Reading the variants of a minibinder

The target is a phosphotransferase system enzyme IIB component from Bacillota.

Target sequence: MSIVFSRIDDRLIHGQVVTTWANMHRIEQIIILNDKVAGDKTQKNILKMSAPQGIKVQAFPVEKFGEIIKKNEITRRTMLLFTTSVDVLRAVDAGIPIDALNIGGMRFQEGRQRLSKALAVTEEEKQAFQKLLDGGLNITIQMVPNDEKVNLKEVIQ

Starting binder sequence: SKEERRFKTTLEQLIDFMKNGGQISSFDEETRKDAKRLVKKYKKIGGIKSKDSKEVYKAVMRN

Modelled complex:
């Protein structure tokens, strides 16, 4: 299976951050799993044009991607990109293989409570993280590769 | 609101795109038209205040 990196970043593709991670993992495509983005042609076109040359960008509803990979072999080195832990949990429940999860950024906004400098969550997002941790998923907070890794277990209460 | 969050998200994406050398003219026609609609609405509610957002507004309206 060629899903080699999975990340939460509520800004999706921005600056050189996603490019740096994509180069590190030799990513050939970025698949955004997000129902709203998948249904928003404007956001999709902006994000596709924002990606580095040579990296294909697609967006799907979470469960639809789960069905696609049941019928189709993924041969490109693939990065999964999410905006919330709720969608990561949906992906795991749909049978999408996720071995580890990077948290790049979940910004503070209405309904989220701050857990660290780079991480704010709703109660629903916190519960999704707990379920993912209970299932054995290794989850680390790291915006860029040069940042100190922080294990989510040490921050979440 | 949901609509305000979409405007803000789209504007942030456009700012980042242009800061990395992207050209609004590279988008398909439908995307350019929708971007115009979104930035006009966001300006009307007072959301176009920073230098970066003003540059995006100007570029979008020009294309």
């Amino acid at each position: 299976m060629s899903i080699v990196f999975s990340r939460i970043d509520d800004r999706l593709i921005h600056g050189q951050v996603v490019t740096t991670w994509a180069n590190m993992h030799r990513i050939e495509q970025i698949i955004i799993l997000n129902d709203k983005v998948a249904g928003d042609k404007t956001q999709k076109n902006i994000l596709k044009m924002s990606a580095p040359q040579g990296i294909k960008v697609q967006a799907f509803p979470v469960e639809k991607f789960g069905e696609i990979i049941k019928k189709n072999e993924i041969t490109r080195r693939t990065m999964l990109l999410f905006t919330t832990s709720v969608d990561v949990l949906r992906a795991v429940d749909a049978g999408i293989p996720i071995d580890a999860l990077n948290i790049g950024g979940m910004r503070f906004q209405e309904g989220r409570q701050r857990l660290s400098k780079a991480l704010a969550v709703t109660e629903e997002e916190k519960q999704a993280f707990q379920k993912l941790l209970d299932g054995g998923l290794n989850i680390t907070i790291q915006m860029v590769p040069n940042d100190e890794k922080v294990n989510l277990k040490e921050v979440i209460q | 609101s949901k609509e305000e969050r979409r405007f803000k998200t789209t504007l942030e994406q456009l700012i980042d795109f242009m800061k990395n050398g992207g050209q609004i003219s590279s988008f398909d026609e439908e995307t350019r038209k929708d971007a115009k609609r979104l930035v006009k609405k966001y300006k009307k509610i007072g959301g176009i205040k920073s230098k970066d957002s003003k540059e995006v507004y100007k570029a979008v309206m020009r294309n």

Every structure and binding outcome here is a computed prediction, and none has been measured.

Does changing the binder's Asn20 to Ala weaken binding?

Result: No, it greatly strengthens predicted binding, and this mutant becomes the working design. Asn20, in the first helix, rests against the target's Gly15, whereas alanine makes no lasting contact. The binder's Asp16 also loses its hydrogen bond to that glycine's backbone. A smaller side chain may suit this spot, but the lost contacts do not explain the gain.

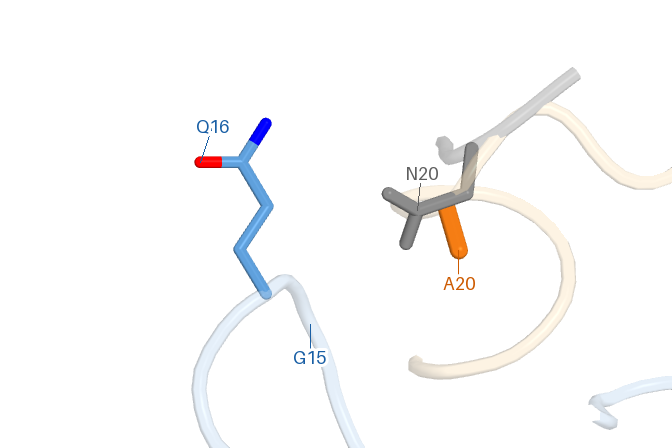
Asn20 to Ala, with the old side chain in gray, the new one in orange and the target's Gly15 and Gln16 in blue. Dashes in these pictures mark polar contacts in a single prediction; some don't hold up in repeat predictions, and the text doesn't count them.

Would Phe27 to Leu hurt the binder's grip on the target?

Result: No, predicted binding holds about steady, and the working design keeps Phe27. From this loop position, either hydrophobic side chain lies against the target's Ile46 and Met49. Changes elsewhere may offset each other: binder Phe17 reaches target Ile46 and the backbone of binder Asp28 hydrogen-bonds to target Asn45, while binder Glu30 loses its salt bridge to target Lys41.

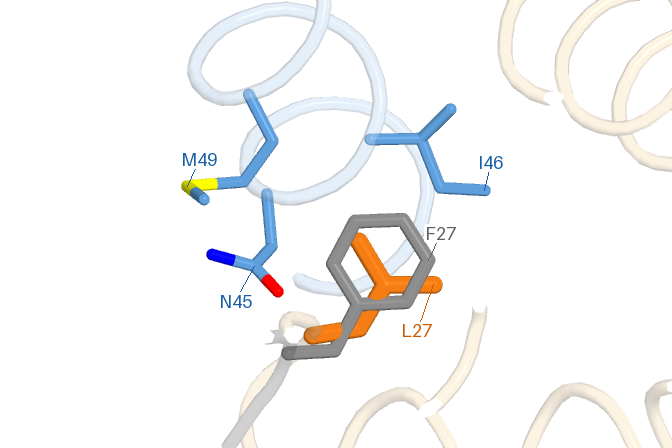
Phe27 to Leu, beside the target's Asn45, Ile46 and Met49.

Should Ala20 to Gly with Gly47 to Lys be considered a gain-of-binding mutant?

Result: Yes, it is predicted to gain binding, and both substitutions enter the working design. Neither position 20 nor loop position 47 holds on to the target, before or after. Elsewhere, the backbone of binder Asp28 bonds to target Asn45, binder Glu30 loses its bridge to target Lys41, and binder Asp34 approaches the similarly charged target Asp40. These mixed shifts offer no clear explanation, and neither substitution can be credited alone.

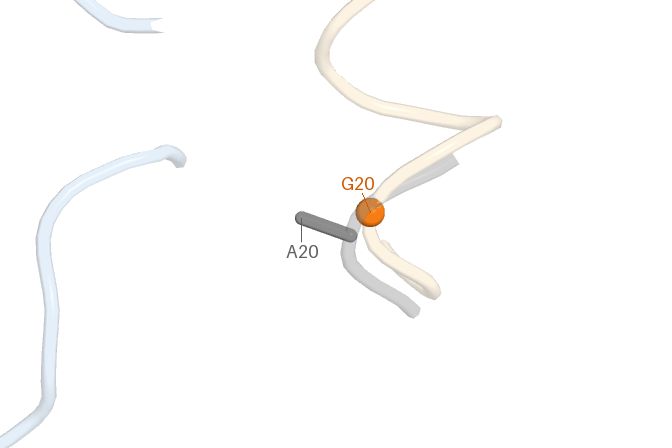
Ala20 to Gly, with no target residue near enough to be drawn.

Is the effect of Phe27 to Gln on affinity enhancing, neutral or detrimental?

Result: Strongly detrimental in the prediction, so Phe27 stays. Its ring covers the target's Ile46 and Met49, and with glutamine the binder can no longer be placed reliably on the target. A polar amide is probably a poor partner for these greasy side chains.

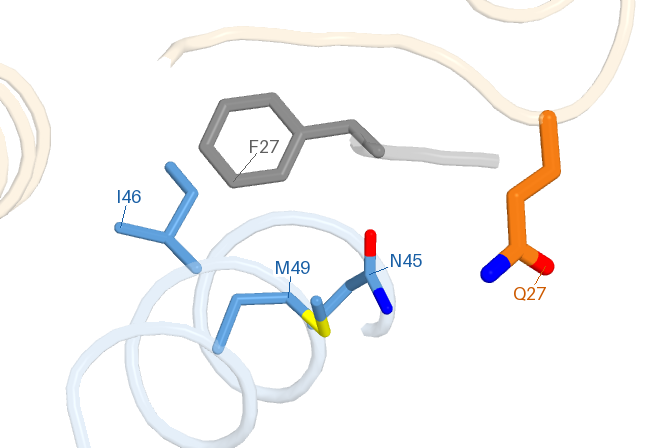
Phe27 to Gln, laid onto the earlier design's pose, with the target's Asn45, Ile46 and Met49.

Does Arg6 to Leu with Asp28 to Ser raise, lower or preserve binding?

Result: It lowers predicted binding sharply, and neither substitution is kept. Arg6, in the first helix, forms a salt bridge with the target's Asp40, while uncharged leucine only grazes that residue and the nearby Gln43. In the binder's loop, Ser28 lacks the backbone hydrogen bond to target Asn45. Binder Gln13 moves its hydrogen bond from target Gln43 to the backbone of target Arg11, and binder Thr31 slips off target Thr42. Binder Glu30 does regain its bridge to target Lys41. Losing the Arg6 charge pair is a plausible cause, though the two substitutions cannot be separated here.

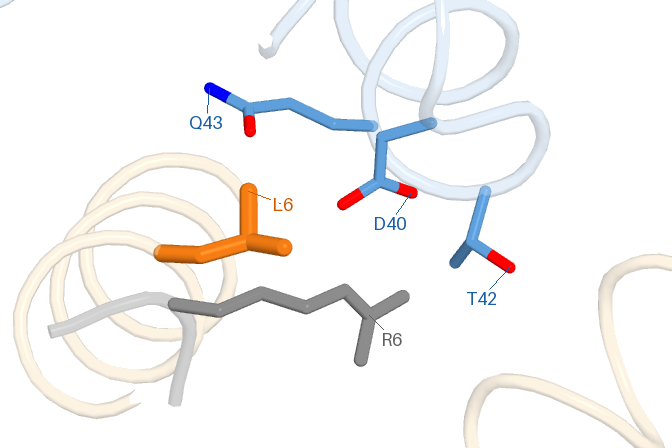
Arg6 to Leu, near the target's Asp40, Thr42 and Gln43.

Does Glu30 to Trp weaken binding?

Result: No, modelled binding looks essentially unaffected, and Glu30 remains. In the second helix, the glutamate only brushes the target's Lys41. Tryptophan settles against that lysine, but the backbone bond from binder Asp28 to target Asn45 disappears, perhaps cancelling any benefit from the larger surface.

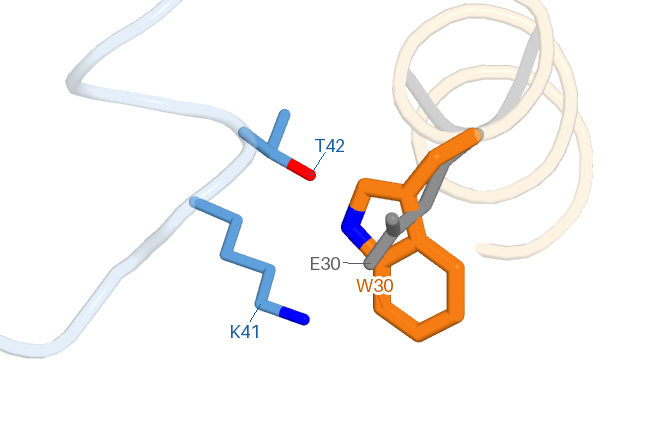
Glu30 to Trp, with the target's Lys41 and Thr42.

Would Glu12 to Asp with Thr31 to Tyr hurt the binder's grip?

Result: Yes, it is predicted to weaken binding severely, and both are set aside. Glu12, in the first helix, makes a salt bridge with the target's Arg107. Thr31, in the second, fits against the target's Thr42 and Asn45 and hydrogen-bonds to the latter. The mutant has no dependable bound arrangement. Aspartate may be too short or tyrosine too bulky, and either or both could be responsible.

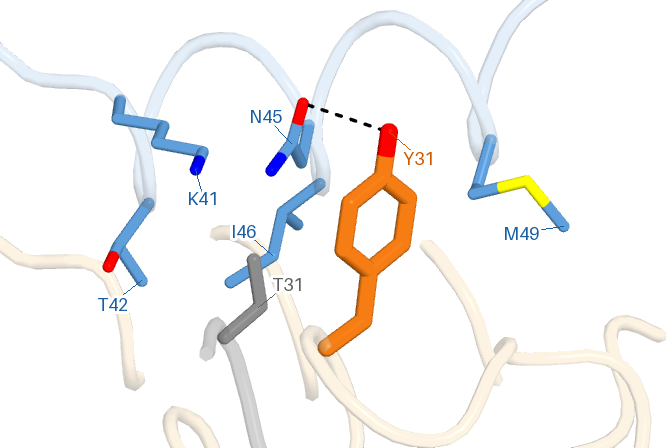
Thr31 to Tyr, with the target's Lys41, Thr42, Asn45, Ile46 and Met49.

Should Phe27 to Leu, made in a binder that now carries Gly20 and Lys47, count as a gain-of-binding mutant?

Result: Yes, it gains predicted binding, and Leu27 joins the working design. Leucine keeps the ring's contacts with the target's Ile46 and Met49 and adds Asn45. The binder's Phe17 and Thr31 now meet target Ile46, and its Asp28 leans on target Asn45, suggesting that the smaller side chain lets its neighbours close in. The same substitution was neutral earlier, so its value appears to depend on the rest of the sequence.

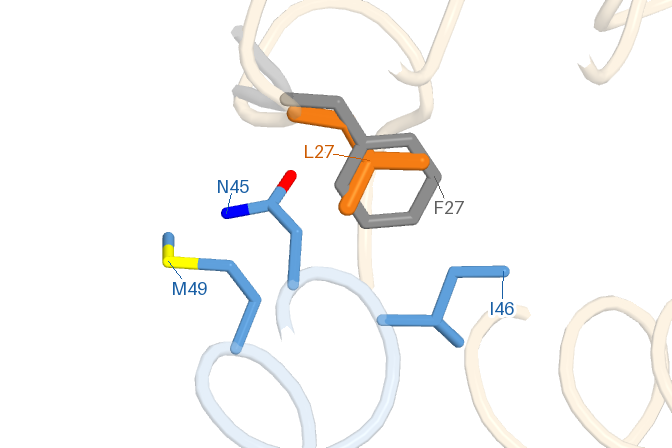
Phe27 to Leu, shown with the target's Asn45, Ile46 and Met49.

How should Gln13 to Asn with Asp34 to Tyr be classed: enhancing, neutral or detrimental?

Result: Highly detrimental to computed affinity, so neither is adopted. Gln13, in the first helix, hydrogen-bonds to the target's Gln43 and lies against both it and Leu47. The shorter asparagine touches target Ile46 instead. In the binder's second helix, Tyr34 removes a negative charge near target Asp40, but trades a hydrogen bond to target Thr42 for simple packing. The lost contacts at either position could account for the drop.

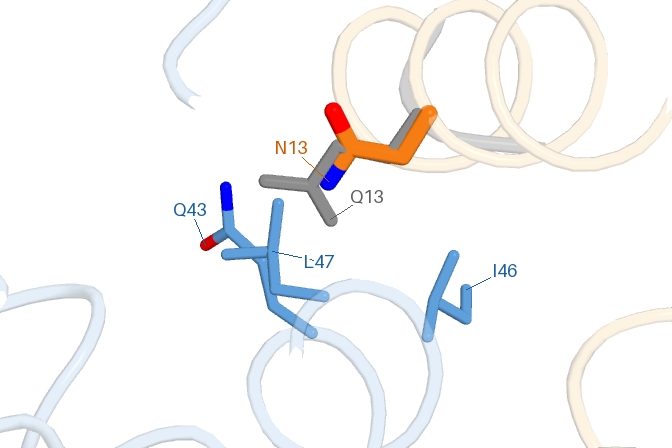
Gln13 to Asn, beside the target's Gln43, Ile46 and Leu47.

Does Gln13 to Leu raise, lower or preserve binding?

Result: It preserves predicted binding, and the working design stays as it is. Leucine cannot make glutamine's side-chain hydrogen bond, but it still sits against the target's Gln43 and Leu47, and the binder's Thr10 picks up a hydrogen bond to that glutamine. Packing may be what matters most at position 13, or Thr10 may be compensating.

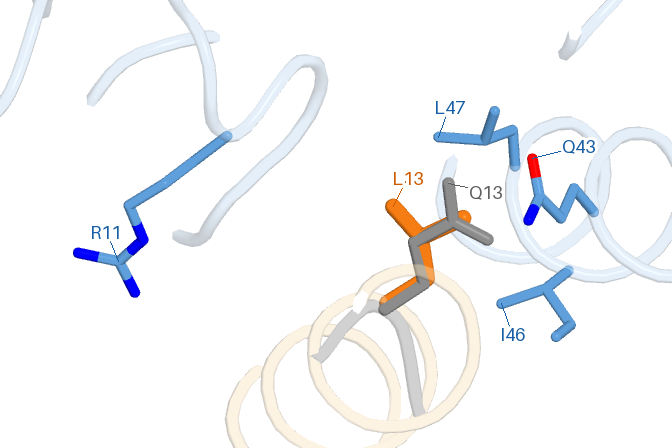
Gln13 to Leu, with the target's Arg11, Gln43, Ile46 and Leu47.

Does Leu27 to Ser with Thr31 to His weaken binding?

Result: Yes, predicted binding falls steeply, and both are dropped. Between them, the binder's Leu27 and Thr31 cover the target's Thr42, Asn45, Ile46 and Met49, and the mutant yields no trustworthy placement. Small, polar serine offers little to a hydrophobic patch, while histidine may crowd the space threonine fills. The share of each is unknown.

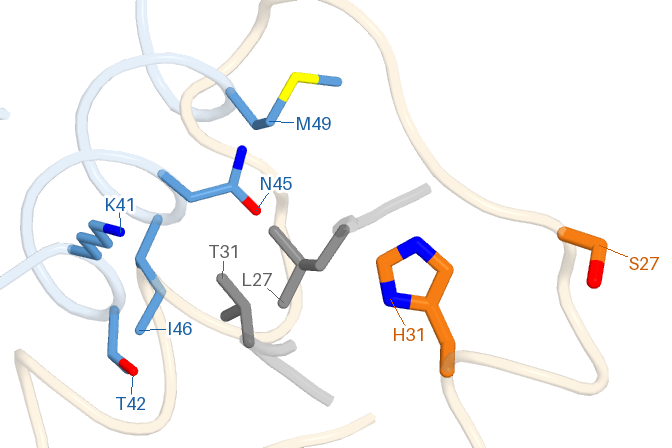
Leu27 to Ser and Thr31 to His, laid onto the earlier design's pose, with the target's Lys41, Thr42, Asn45, Ile46 and Met49.

Would Arg6 to Lys hurt the binder's grip?

Result: Yes, it is expected to weaken binding, so Arg6 is retained. Lysine keeps the salt bridge to the target's Asp40, and the binder's Asp34 no longer sits close to that like charge, so the contacts do not explain the loss. Arginine's longer reach and broad guanidinium group may pair better with the carboxylate.

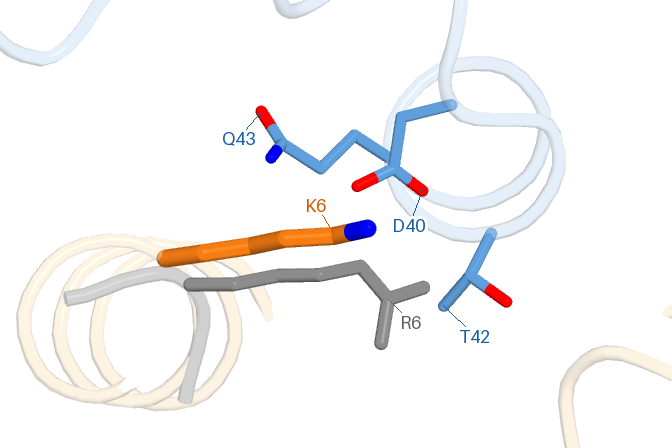
Arg6 to Lys, near the target's Asp40, Thr42 and Gln43.

Should Arg6 to Lys with Leu27 to Met be considered a gain-of-binding mutant?

Result: No, it loses a great deal of predicted binding and is not carried forward. Binder Lys6 again pairs with target Asp40. Met27 keeps only the target's Met49, giving up Asn45 and Ile46, while binder Phe17 also leaves Ile46 and binder Asp28 leaves Asn45. Since Lys6 alone costs less, methionine probably adds to the damage, its flexible chain fitting the patch less snugly than branched leucine.

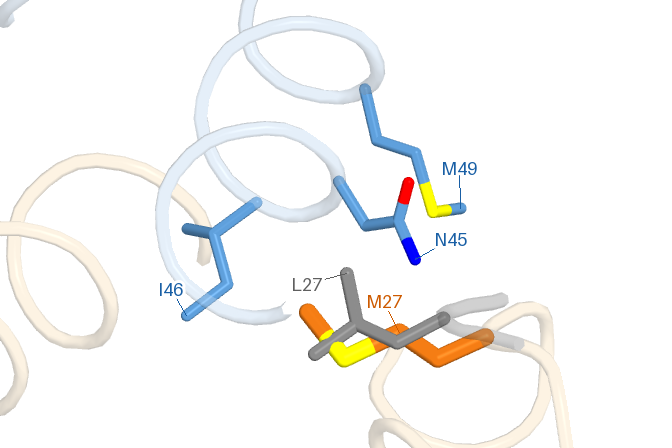
Leu27 to Met, beside the target's Asn45, Ile46 and Met49.

Is Asp28 to Glu enhancing, neutral or detrimental for affinity?

Result: Neutral, as modelled, and Asp28 stays. Both loop residues rest on the target's Asn45 and hydrogen-bond to it through the backbone. A bond made by the main chain can plausibly survive a slightly longer side chain of the same charge.

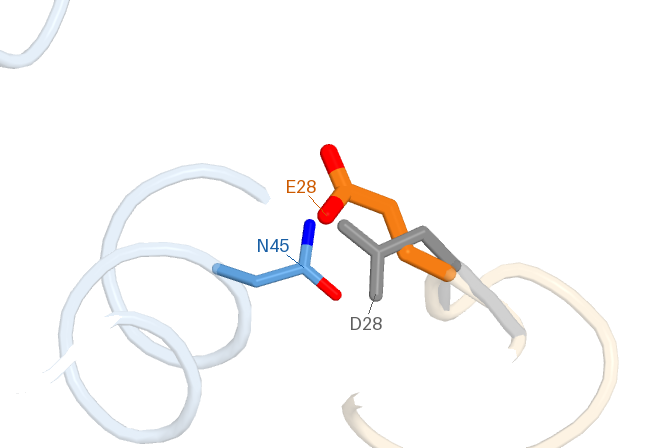
Asp28 to Glu, next to the target's Asn45.

Does Leu14 to Tyr raise, lower or preserve binding?

Result: It greatly lowers predicted binding, so Leu14 remains. Either residue reaches the target's Ile46 from the first helix. With tyrosine, the binder's Gln13 also touches that isoleucine, but its Leu27 and Thr31 lose hold of it. The larger ring seems to keep its own contact at the expense of its neighbours.

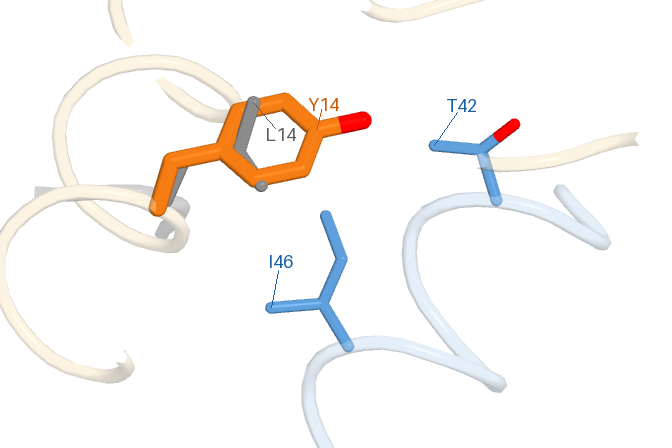
Leu14 to Tyr, with the target's Thr42 and Ile46.

Does Thr10 to Ile weaken binding?

Result: No, computed binding looks much the same, and Thr10 is kept. From the first helix, threonine just skims the target's Thr42, Gln43 and Ile46. Isoleucine, similarly branched but larger and nonpolar, presses more fully on the first two. Extra hydrophobic contact with these polar residues apparently brings little.

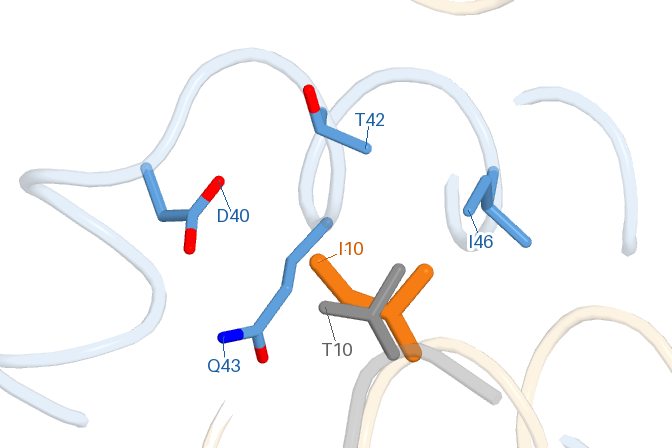
Thr10 to Ile, near the target's Asp40, Thr42, Gln43 and Ile46.

Would Leu27 to Pro hurt the binder's grip?

Result: Yes, predicted binding is far weaker, and Leu27 stays. Where leucine spans the target's Asn45, Ile46 and Met49, the proline mutant has no well-defined position on the target. Proline has less reach and constrains the backbone, so it may both uncover the patch and distort the loop.

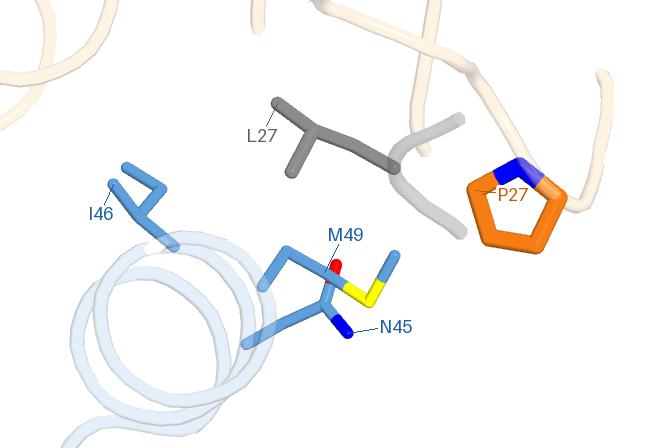
Leu27 to Pro, laid onto the earlier design's pose, with the target's Asn45, Ile46 and Met49.

The best design of the series carries Asn20 to Gly, Phe27 to Leu and Gly47 to Lys, and is predicted to bind far better than the start.

Final binder sequence: SKEERRFKTTLEQLIDFMKGGGQISSLDEETRKDAKRLVKKYKKIGKIKSKDSKEVYKAVMRN

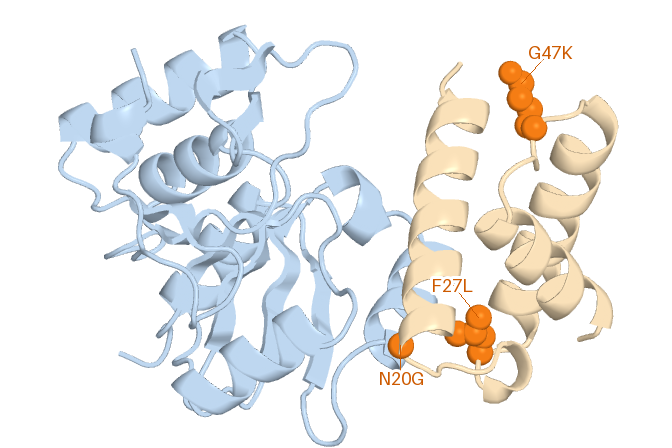
The whole final complex, with the target in pale blue, the binder in pale orange and the side chains that differ from the start as orange spheres.

What, then, does this target want from a binder? The predictions favor close hydrophobic packing on its helical patch around Ile46 and Met49, supplied by the binder's Leu14, Phe17 and Leu27, with Thr31 alongside hydrogen-bonding to target Asn45. Fit appears to matter more than size. Position 27 does best with leucine and accepts phenylalanine, but glutamine, proline and probably methionine are to be avoided there, as is tyrosine at position 14. Compact threonine is the safer choice at position 31, although its ring-bearing replacements appear only in double mutants.

Around this core, the predictions favor arginine over lysine at binder position 6, facing target Asp40, and either glutamine or leucine at binder position 13, against target Gln43 and Leu47. Binder position 28 accepts aspartate or glutamate, with its backbone bonded to target Asn45. The final model also links the binder's Glu12, Asp16 and Asp34 to the target's Arg107, Arg11 and Thr42 respectively, though no mutant isolates their worth. At binder position 20 a small residue is favored over asparagine, while added bulk at positions 10 and 30 makes more contact without improving predicted binding.